# Fitting an antibody around a proline loop

A proline sits just past the end of a helix, flanked by a histidine and a glutamine, and offers a small nonpolar foothold on a mostly polar surface. It belongs to our target, a fatty acid kinase subunit A-like C-terminal domain-containing protein from a marine sediment metagenome. The binder is an antibody Fv.

Target sequence: MTRAKSAVKSIEITRAVRSTQIKGLKIKKKQAIGLLDGDLVTAGDKTTDVLNQVLAKLNLDEAEVITIYQGADTKPAEAEKVSSTIREQHPQLQVEVVNGGQPHYHYIVSVE

Starting antibody: VH: QVQLKESGPGLVAPSQSLSITCTVSGFSLSRANVNWVRQPPGKGLEWLGMIAKRGKTLYNSALKSRLSISKDNSKSQVFLKMNSLHTDDTARYYCARSWMSSAGYWGQGTTLTVSS VL: DIQMTQSPASLSASVGETVTITCRASGNLLIYVAWYQQKQGKSPQLLVYYADNLVDGVPSRFSGSGSGTQYSLKINSLQPEDFGSYYCQHLYSVHRTFGGGTKLEIK

The predicted pose of the binder on its target:
């Protein structure tokens, strides 16, 4: 079986538990951090800004579906704004939002 | 390999309509977003609109009432139509394929002159 | 609509100098910015995407930077082939607005 046309990418948005530096990226405790396929790729003050920065590292013109799993600590209004912004920025994508309820991870996002 | 080529009427009278065709090769329109951009002589670039791979269109709000973008995937063609032309619509018109949300691949452009 | 203000509108510099072109936006772009080069009589070409990513094949003397509402394109050690026009574009919202452009002339 050939692999799916677009490999699934996984994004995780959470907050740092300690200050550190990884690949030149200085991280403060409690700072929002973004992981792409397990690799730390960006950090910032707001979880939503960090999510957008991780998404910007992907060629979303080639993607079909984004699924956003909102965490237990994420307000529904924030998740709705995130999803509506993505739909405006990427009119070619199908955007799905799921109440994931996961602790610690404000967002888990699959891109396929 | 990726190529885009614009073709249009060259000269059109005011108040008439414009139709420009972008013919593409080296990629499938069903898998790509295509932008339209124009540049008046000696002026800067102006984004006109985009048609997404699944057919959704976005338009420059200042021109939206006069613009229509469509495509035919089987013919590898994207169409720009603009109604109620003014002399201010004189410009070089480009189509460009998106890459990383940016206009990554450009056609050579075609010149439209709107003159009585 | 987010407005883009590009400066300077024109710039003269000598070979070997470093130049910086700036774009300011009326709203936060979250690094959704591209930079283009257009040589006279030619189509634009993408140089930088998502604020600081250099397109493959673009010389390393070009770099993009910025965040929030302010973004810059820097050209180190200017070469004769670098003259032409430069444009920023935001990609944050449905209206993918270009900056007004900067015409770079070599002294």
């Amino acid at each position: 079986m050939t692999r799916a046309k677009s490999a699934v990418k996984s994004i995780e948005i959470t907050r740092a538990v300690r200050s550190t530096q990884i690949k030149g990226l200085k991280i403060k405790k409690k700072q929002a951090i973004g992981l792409l396929d397990g690799d730390l790729v960006t950090a910032g003050d707001k979880t939503t800004d960090v999510l957008n920065q991780v998404l910007a590292k992907l060629n979303l013109d080639e993607a079909e579906v984004i699924t956003i799993y909102q965490g237990a600590d994420t307000k529904p209004a924030e998740a709705e704004k995130v999803s509506s912004t993505i739909r405006e920025q990427h009119p070619q994508l199908q955007v799905e939002v799921v109440n994931g309820g996961q602790p610690h991870y404000h967002y888990i996002v699959s891109v396929e | 390999q990726v190529q885009l080529k614009e073709s249009g009427p060259g000269l059109v009278a005011p108040s008439q309509s414009l139709s420009i065709t972008c013919t593409v090769s080296g990629f499938s329109l069903s898998r790509a977003n295509v932008n339209w951009v124009r540049q008046p002589p000696g002026k800067g670039l102006e984004w006109l609109g985009m048609i997404a791979k699944r057919g959704k269109t976005l338009y420059n709000s200042a021109l939206k009432s006069r613009l229509s973008i469509s495509k035919d995937n089987s013919k590898s063609q994207v169409f720009l139509k603009m109604n109620s032309l003014h002399t201010d619509d004189t410009a070089r018109y480009y189509c460009a394929r998106s890459w990383m949300s940016s206009a990554g691949y450009w056609g050579q452009g075609t010149t439209l002159t709107v003159s009585s | 609509d987010i407005q883009m203000t590009q400066s300077p509108a024109s710039l003269s510099a000598s070979v070997g100098e470093t130049v910086t072109i700036t774009c300011r936006a009326s709203g936060n772009l979250l690094i959704y910015v591209a930079w283009y080069q257009q040589k006279q009589g030619k189509s634009p070409q993408l140089l930088v995407y998502y604020a600081d990513n250099l397109v493959d094949g673009v010389p390393s003397r070009f770099s993009g930077s910025g965040s929030g509402t302010q973004y810059s394109l820097k050209i180190n050690s200017l070469q004769p082939e670098d003259f032409g026009s430069y444009y920023c574009q935001h990609l944050y919202s449905v209206h993918r607005t270009f900056g007004g452009g900067t015409k770079l002339e070599i002294k």

The structures and binding effects here are all computed, and none has been measured. Antibody residues take the prefix H: or L: for the heavy or light chain, and target residues have no prefix. Numbering is sequential along each chain, with no antibody scheme applied.

The proline is P91. At the start, CDR-H2 covers it and reaches Q92 and E64, CDR-H3 lies along the stretch from L58 to D61, and the light chain meets the helices carrying N52, A56, E88 and Q89.

## Round 1: L:Y32L

L:Y32, in CDR-L1, hydrogen bonds to the backbone of N52 and rests against A56 and Q89. Against the starting design, L:Y32L likely loses on binding by a wide margin, and it is dropped.

The mutant yields no reliable model of the complex. Leucine has neither the tyrosine's reach nor its hydroxyl, so it probably cannot bridge the two helices.

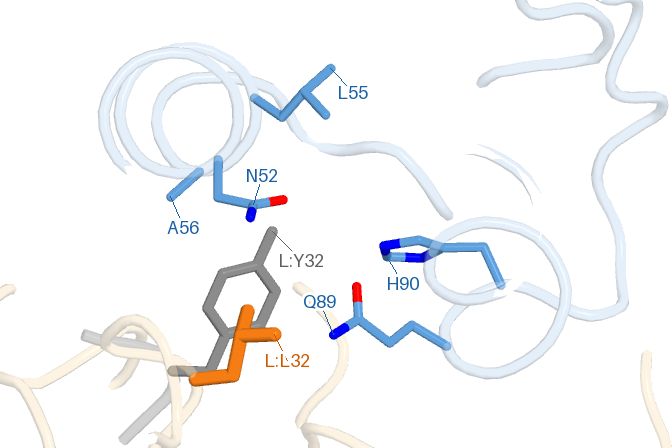
L:Y32L beside N52, A56, Q89 and H90, with the old side chain in gray, the new one in orange and target residues in blue. Dashes in these pictures mark polar contacts in a single prediction; the text counts only contacts that most of the models share.

## Round 2: H:R31E

H:R31, in CDR-H1, only grazes D61. With H:R31E, the binder is expected to bind about as tightly, so the arginine stays.

The glutamate makes no consistent contact with the target. That a charge reversal matters so little suggests this side chain is peripheral.

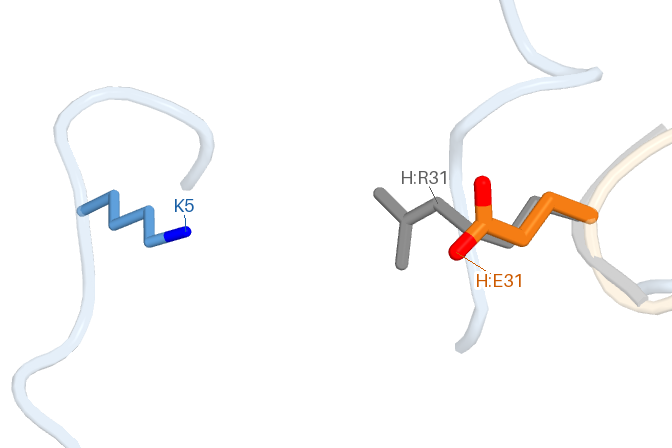
H:R31E with the target's K5.

## Round 3: H:R54L

H:R54, in CDR-H2, donates a hydrogen bond to the backbone of Q92. Should the binder carry H:R54L, its affinity is predicted to fall, and the mutation is set aside.

The docking becomes too uncertain to assign contacts. Leucine's side chain cannot hydrogen bond, and a bulky, greasy group may sit poorly at this polar edge.

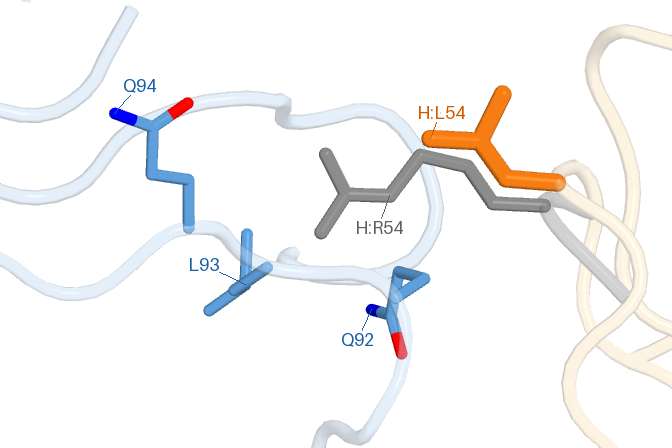
H:R54L near Q92, L93 and Q94.

## Round 4: H:L58Y

H:L58, in CDR-H2, lies against P91. After H:L58Y, the binder is predicted to hold the target more tightly, and this becomes the best design so far.

The tyrosine keeps the P91 contact, and L:V94 now reaches the proline too. Meanwhile H:N33 loses its hydrogen bond to D61, H:M50 leaves P91, and H:K53 leaves Q92. Aromatic faces pair well with proline rings, which may outweigh those losses.

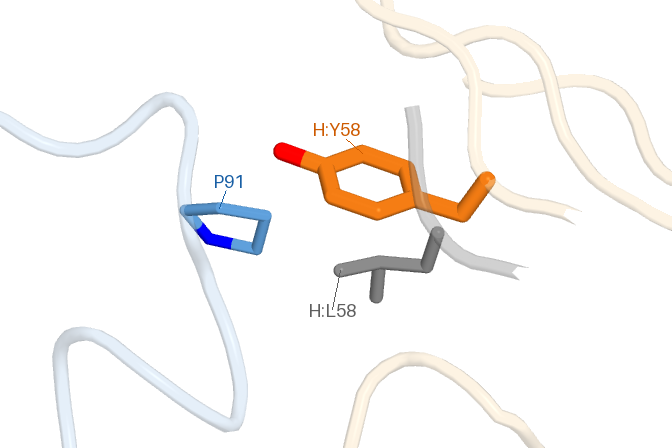
H:L58Y next to P91.

## Round 5: L:L91P

L:L91, in CDR-L3, makes only slight contact with Q89. If L:L91P goes ahead, the best design so far is expected to remain much the better binder, so the leucine is kept.

No dependable binding arrangement emerges, and the small lost contact hardly explains that. Proline restricts the backbone and removes an amide hydrogen, so it may distort a loop whose other residues meet E88 and Q89.

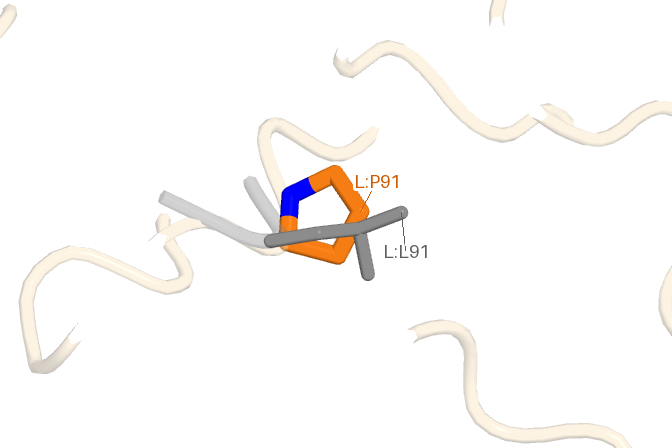
L:L91P, with no target residue close enough to be drawn.

## Round 6: H:R54A

In the best design so far, H:R54 forms a salt bridge with E64 and leans on Q92. The H:R54A change is predicted to be neutral for binding and is not adopted.

Alanine just brushes Q92, so the salt bridge appears dispensable. Leucine's poor showing may therefore reflect its bulk more than the missing arginine, although it was tried before H:L58Y.

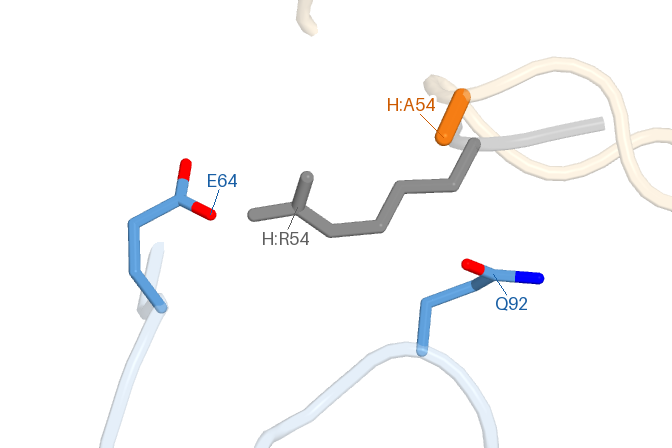
H:R54A with E64 and Q92.

## Round 7: L:L30S

L:L30, in CDR-L1, skims D49 and N52. Against the best design so far, L:L30S likely ties on binding, and the leucine stays.

Serine retains a faint contact with N52. The leucine probably buries too little surface here for a small polar replacement to matter.

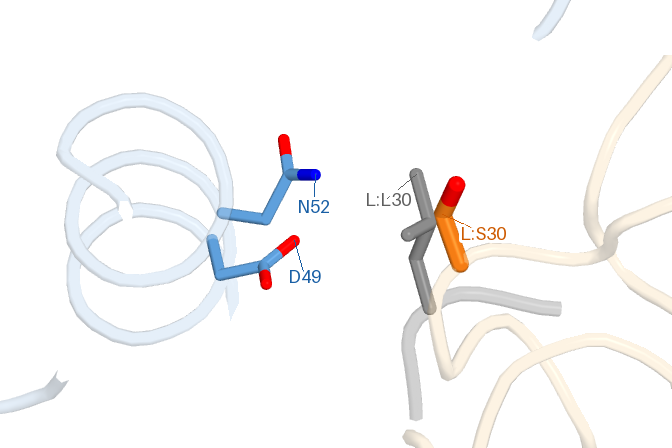
L:L30S near D49 and N52.

## Round 8: H:K53V

H:K53, in CDR-H2, hydrogen bonds to the backbones of D61 and A63 and forms a salt bridge with E64. With H:K53V, the binder is expected to bind less tightly, and the mutation is discarded.

Valine rests against Q92 instead, and H:R54 also loses its salt bridge to E64. New hydrogen bonds, from H:N33 to Q92 and from the H:W99 backbone to D61, apparently do not compensate. A branched, nonpolar side chain may be a poor neighbor for this oxygen-rich patch.

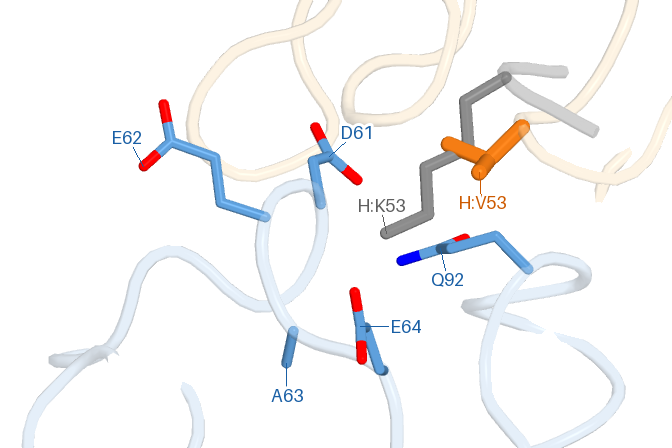
H:K53V with D61, E62, A63, E64 and Q92.

## Round 9: L:L30M

This round returns to L:L30 and its glancing contacts with D49 and N52. Should the binder carry L:L30M, its affinity is predicted to hold steady, so the design is left unchanged.

Methionine only grazes N52, while the H:W99 backbone gains a hydrogen bond to D61. The longer, flexible side chain seems to find nothing more to grip.

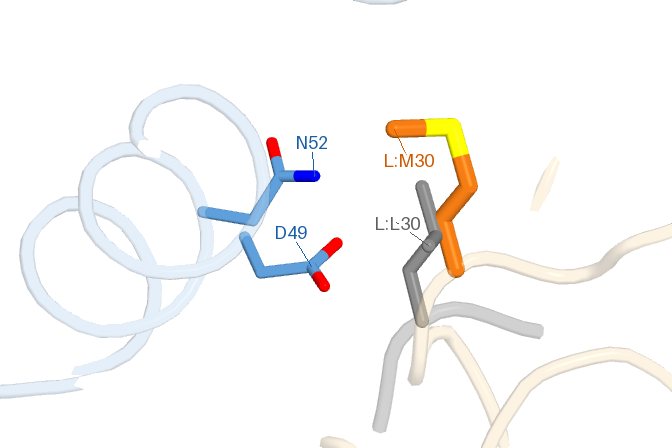
L:L30M near D49 and N52.

## Round 10: H:K53S

Here serine replaces H:K53, the lysine that ties together D61, A63 and E64. After H:K53S, the binder is predicted to hold on about as tightly as the best design so far, which keeps its place.

Serine makes just a light contact with Q92, and the H:R54 salt bridge again disappears. However, H:R31 now hydrogen bonds to the backbone of E62, and the H:W99 backbone to D61. Losing the lysine thus cannot alone explain the valine result. A small polar residue may suit the patch better, or leave neighbors room to compensate.

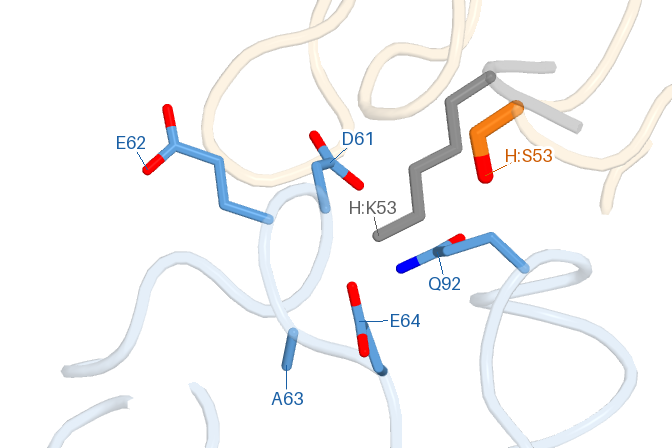
H:K53S with D61, E62, A63, E64 and Q92.

## Round 11: H:Y58H

H:Y58 sits against P91. If H:Y58H goes ahead, the best design so far is expected to be matched as a binder, so the tyrosine is retained.

Histidine preserves the proline contact. Tyrosine beats leucine and histidine ties with tyrosine, which suggests that the useful feature is a flat aromatic ring.

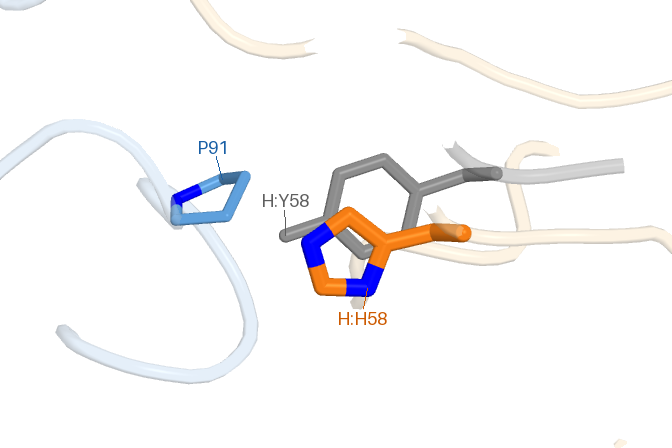
H:Y58H next to P91.

## Round 12: H:G55D

H:G55, in CDR-H2, has no regular contact with the target. The H:G55D change is predicted to be neutral for binding and is not carried forward.

Aspartate also stays clear of the target, though the H:W99 backbone bond to D61 appears again. The loop seems able to accept a side chain here without putting it to use.

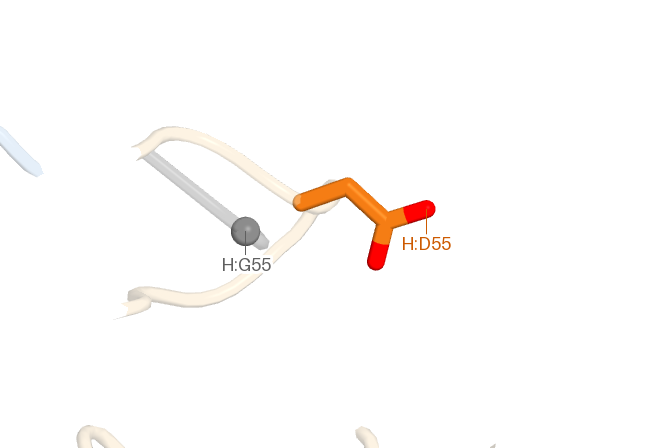
H:G55D, with no target residue near enough to be drawn.

## Round 13: H:N33S

H:N33, in CDR-H1, now makes only marginal contact with D61. Against the best design so far, H:N33S likely loses heavily on binding, and the asparagine stays.

The complex can no longer be modelled with confidence, which so slight a contact does not explain. Asparagine hydrogen bonds to D61 or Q92 in other variants, and serine may be too short to do so or to support the neighboring loops.

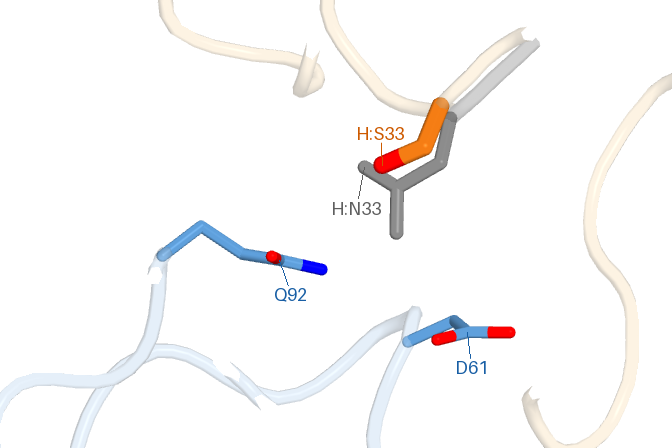
H:N33S with D61 and Q92.

## Round 14: L:S93N

L:S93, in CDR-L3, lies against E88. With L:S93N, the binder is expected to bind just as tightly, so the serine remains.

Asparagine makes the same contact and gains no hydrogen bond to the target. Either small polar residue appears adequate.

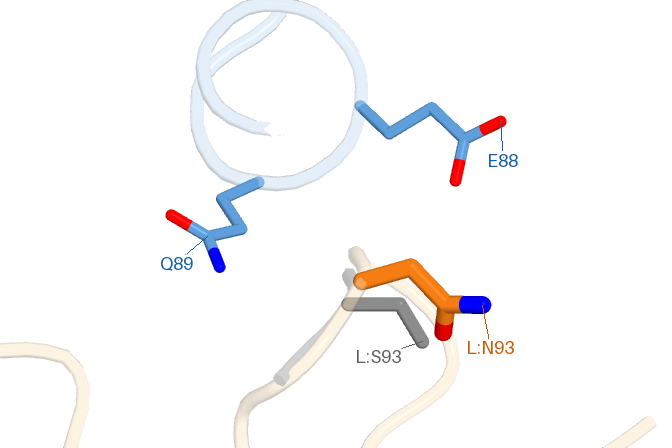
L:S93N near E88 and Q89.

## Round 15: H:A52V

H:A52, in CDR-H2, touches Q92. Should the binder carry H:A52V, its affinity is predicted to rise, making this the best design so far.

Valine reaches both P91 and Q92. Around it, H:N33 hydrogen bonds to Q92, H:K53 regains its Q92 contact, and the H:W99 backbone bonds to D61. The added methyl groups probably fill a gap beside the proline and help seat the surrounding residues.

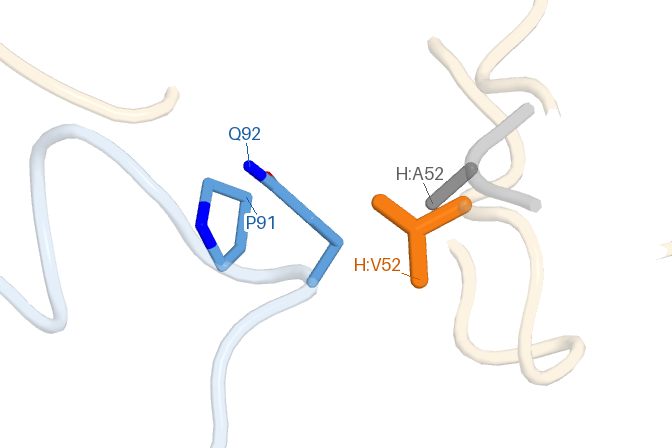
H:A52V with P91 and Q92.

## Round 16: L:Y92M

L:Y92, in CDR-L3, currently rests on T85. After L:Y92M, the binder is predicted to grip the target more tightly than the best design so far, and the mutation joins H:L58Y and H:A52V.

Methionine lies against Q89, one helical turn along from T85. Its flexible chain may follow the helix surface better than a rigid ring, though the exchange of contacts alone does not establish why.

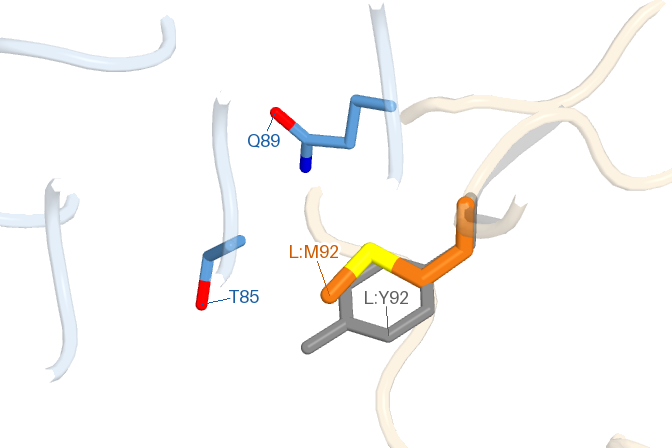
L:Y92M with T85 and Q89.

## Round 17: L:L30V

L:L30 now sits against N52. If L:L30V goes ahead, the best design so far is expected to remain the better binder, so the leucine is kept.

Valine still touches N52, L:Y32 gains a hydrogen bond to that residue, and L:M92 picks up T85. Across the interface, though, H:M50 and H:V52 lose P91, and H:N33 loses its bond to Q92. Branching close to the backbone may shift the antibody's seating. Serine and methionine lack that branch and were tolerated, but in an earlier design, so the comparison is imperfect.

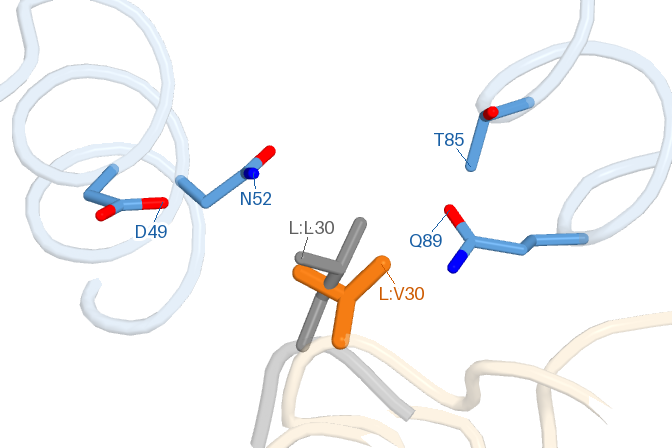
L:L30V with D49, N52, T85 and Q89.

## The final design

The best design overall carries H:A52V, H:L58Y and L:Y92M. It is predicted to bind far better than the starting antibody, and its interface is modelled with confidence.

Final antibody: VH: QVQLKESGPGLVAPSQSLSITCTVSGFSLSRANVNWVRQPPGKGLEWLGMIVKRGKTYYNSALKSRLSISKDNSKSQVFLKMNSLHTDDTARYYCARSWMSSAGYWGQGTTLTVSS VL: DIQMTQSPASLSASVGETVTITCRASGNLLIYVAWYQQKQGKSPQLLVYYADNLVDGVPSRFSGSGSGTQYSLKINSLQPEDFGSYYCQHLMSVHRTFGGGTKLEIK

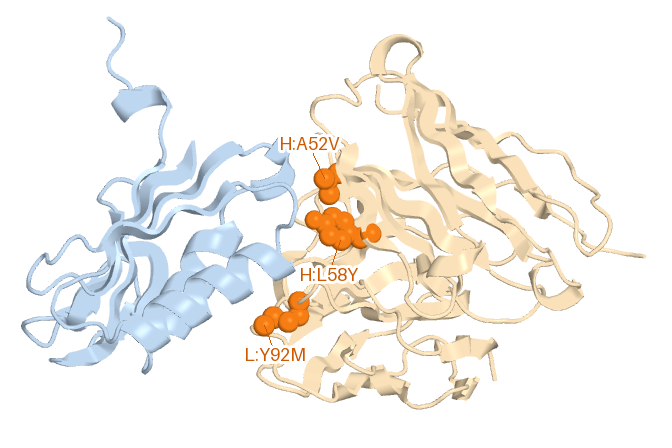
The whole final complex, with the target in pale blue, the binder in pale orange and the side chains that differ from the start as orange spheres.

## What this target wants from a binder

The predictions favor a snug enclosure around P91: an aromatic ring at H:58, valine rather than alanine at H:52, and nonpolar support from H:M50 and L:V94. Asparagine is preferred to serine at H:33, where it hydrogen bonds to Q92 in the final model.

On the helices, they favor tyrosine at L:32, which ends up hydrogen bonding to Q89 and H90, and methionine at L:92 against Q89. L:R96 bonds to the Q89 backbone, while the backbone of H:W99, H:M100 and H:S101 holds D61. Those last four residues were never mutated, so their importance is inferred from the models alone.

The acidic edge around E64 suits H:K53 and H:R54, yet serine at H:53 or alanine at H:54 is tolerated individually. H:31, H:55 and L:93 accept the substitutions tried without predicted gain.

The predictions argue most strongly against leucine at L:32, serine at H:33 and proline at L:91. They also disfavor branched, nonpolar replacements along the polar rim: valine at H:53, leucine at H:54 and valine at L:30.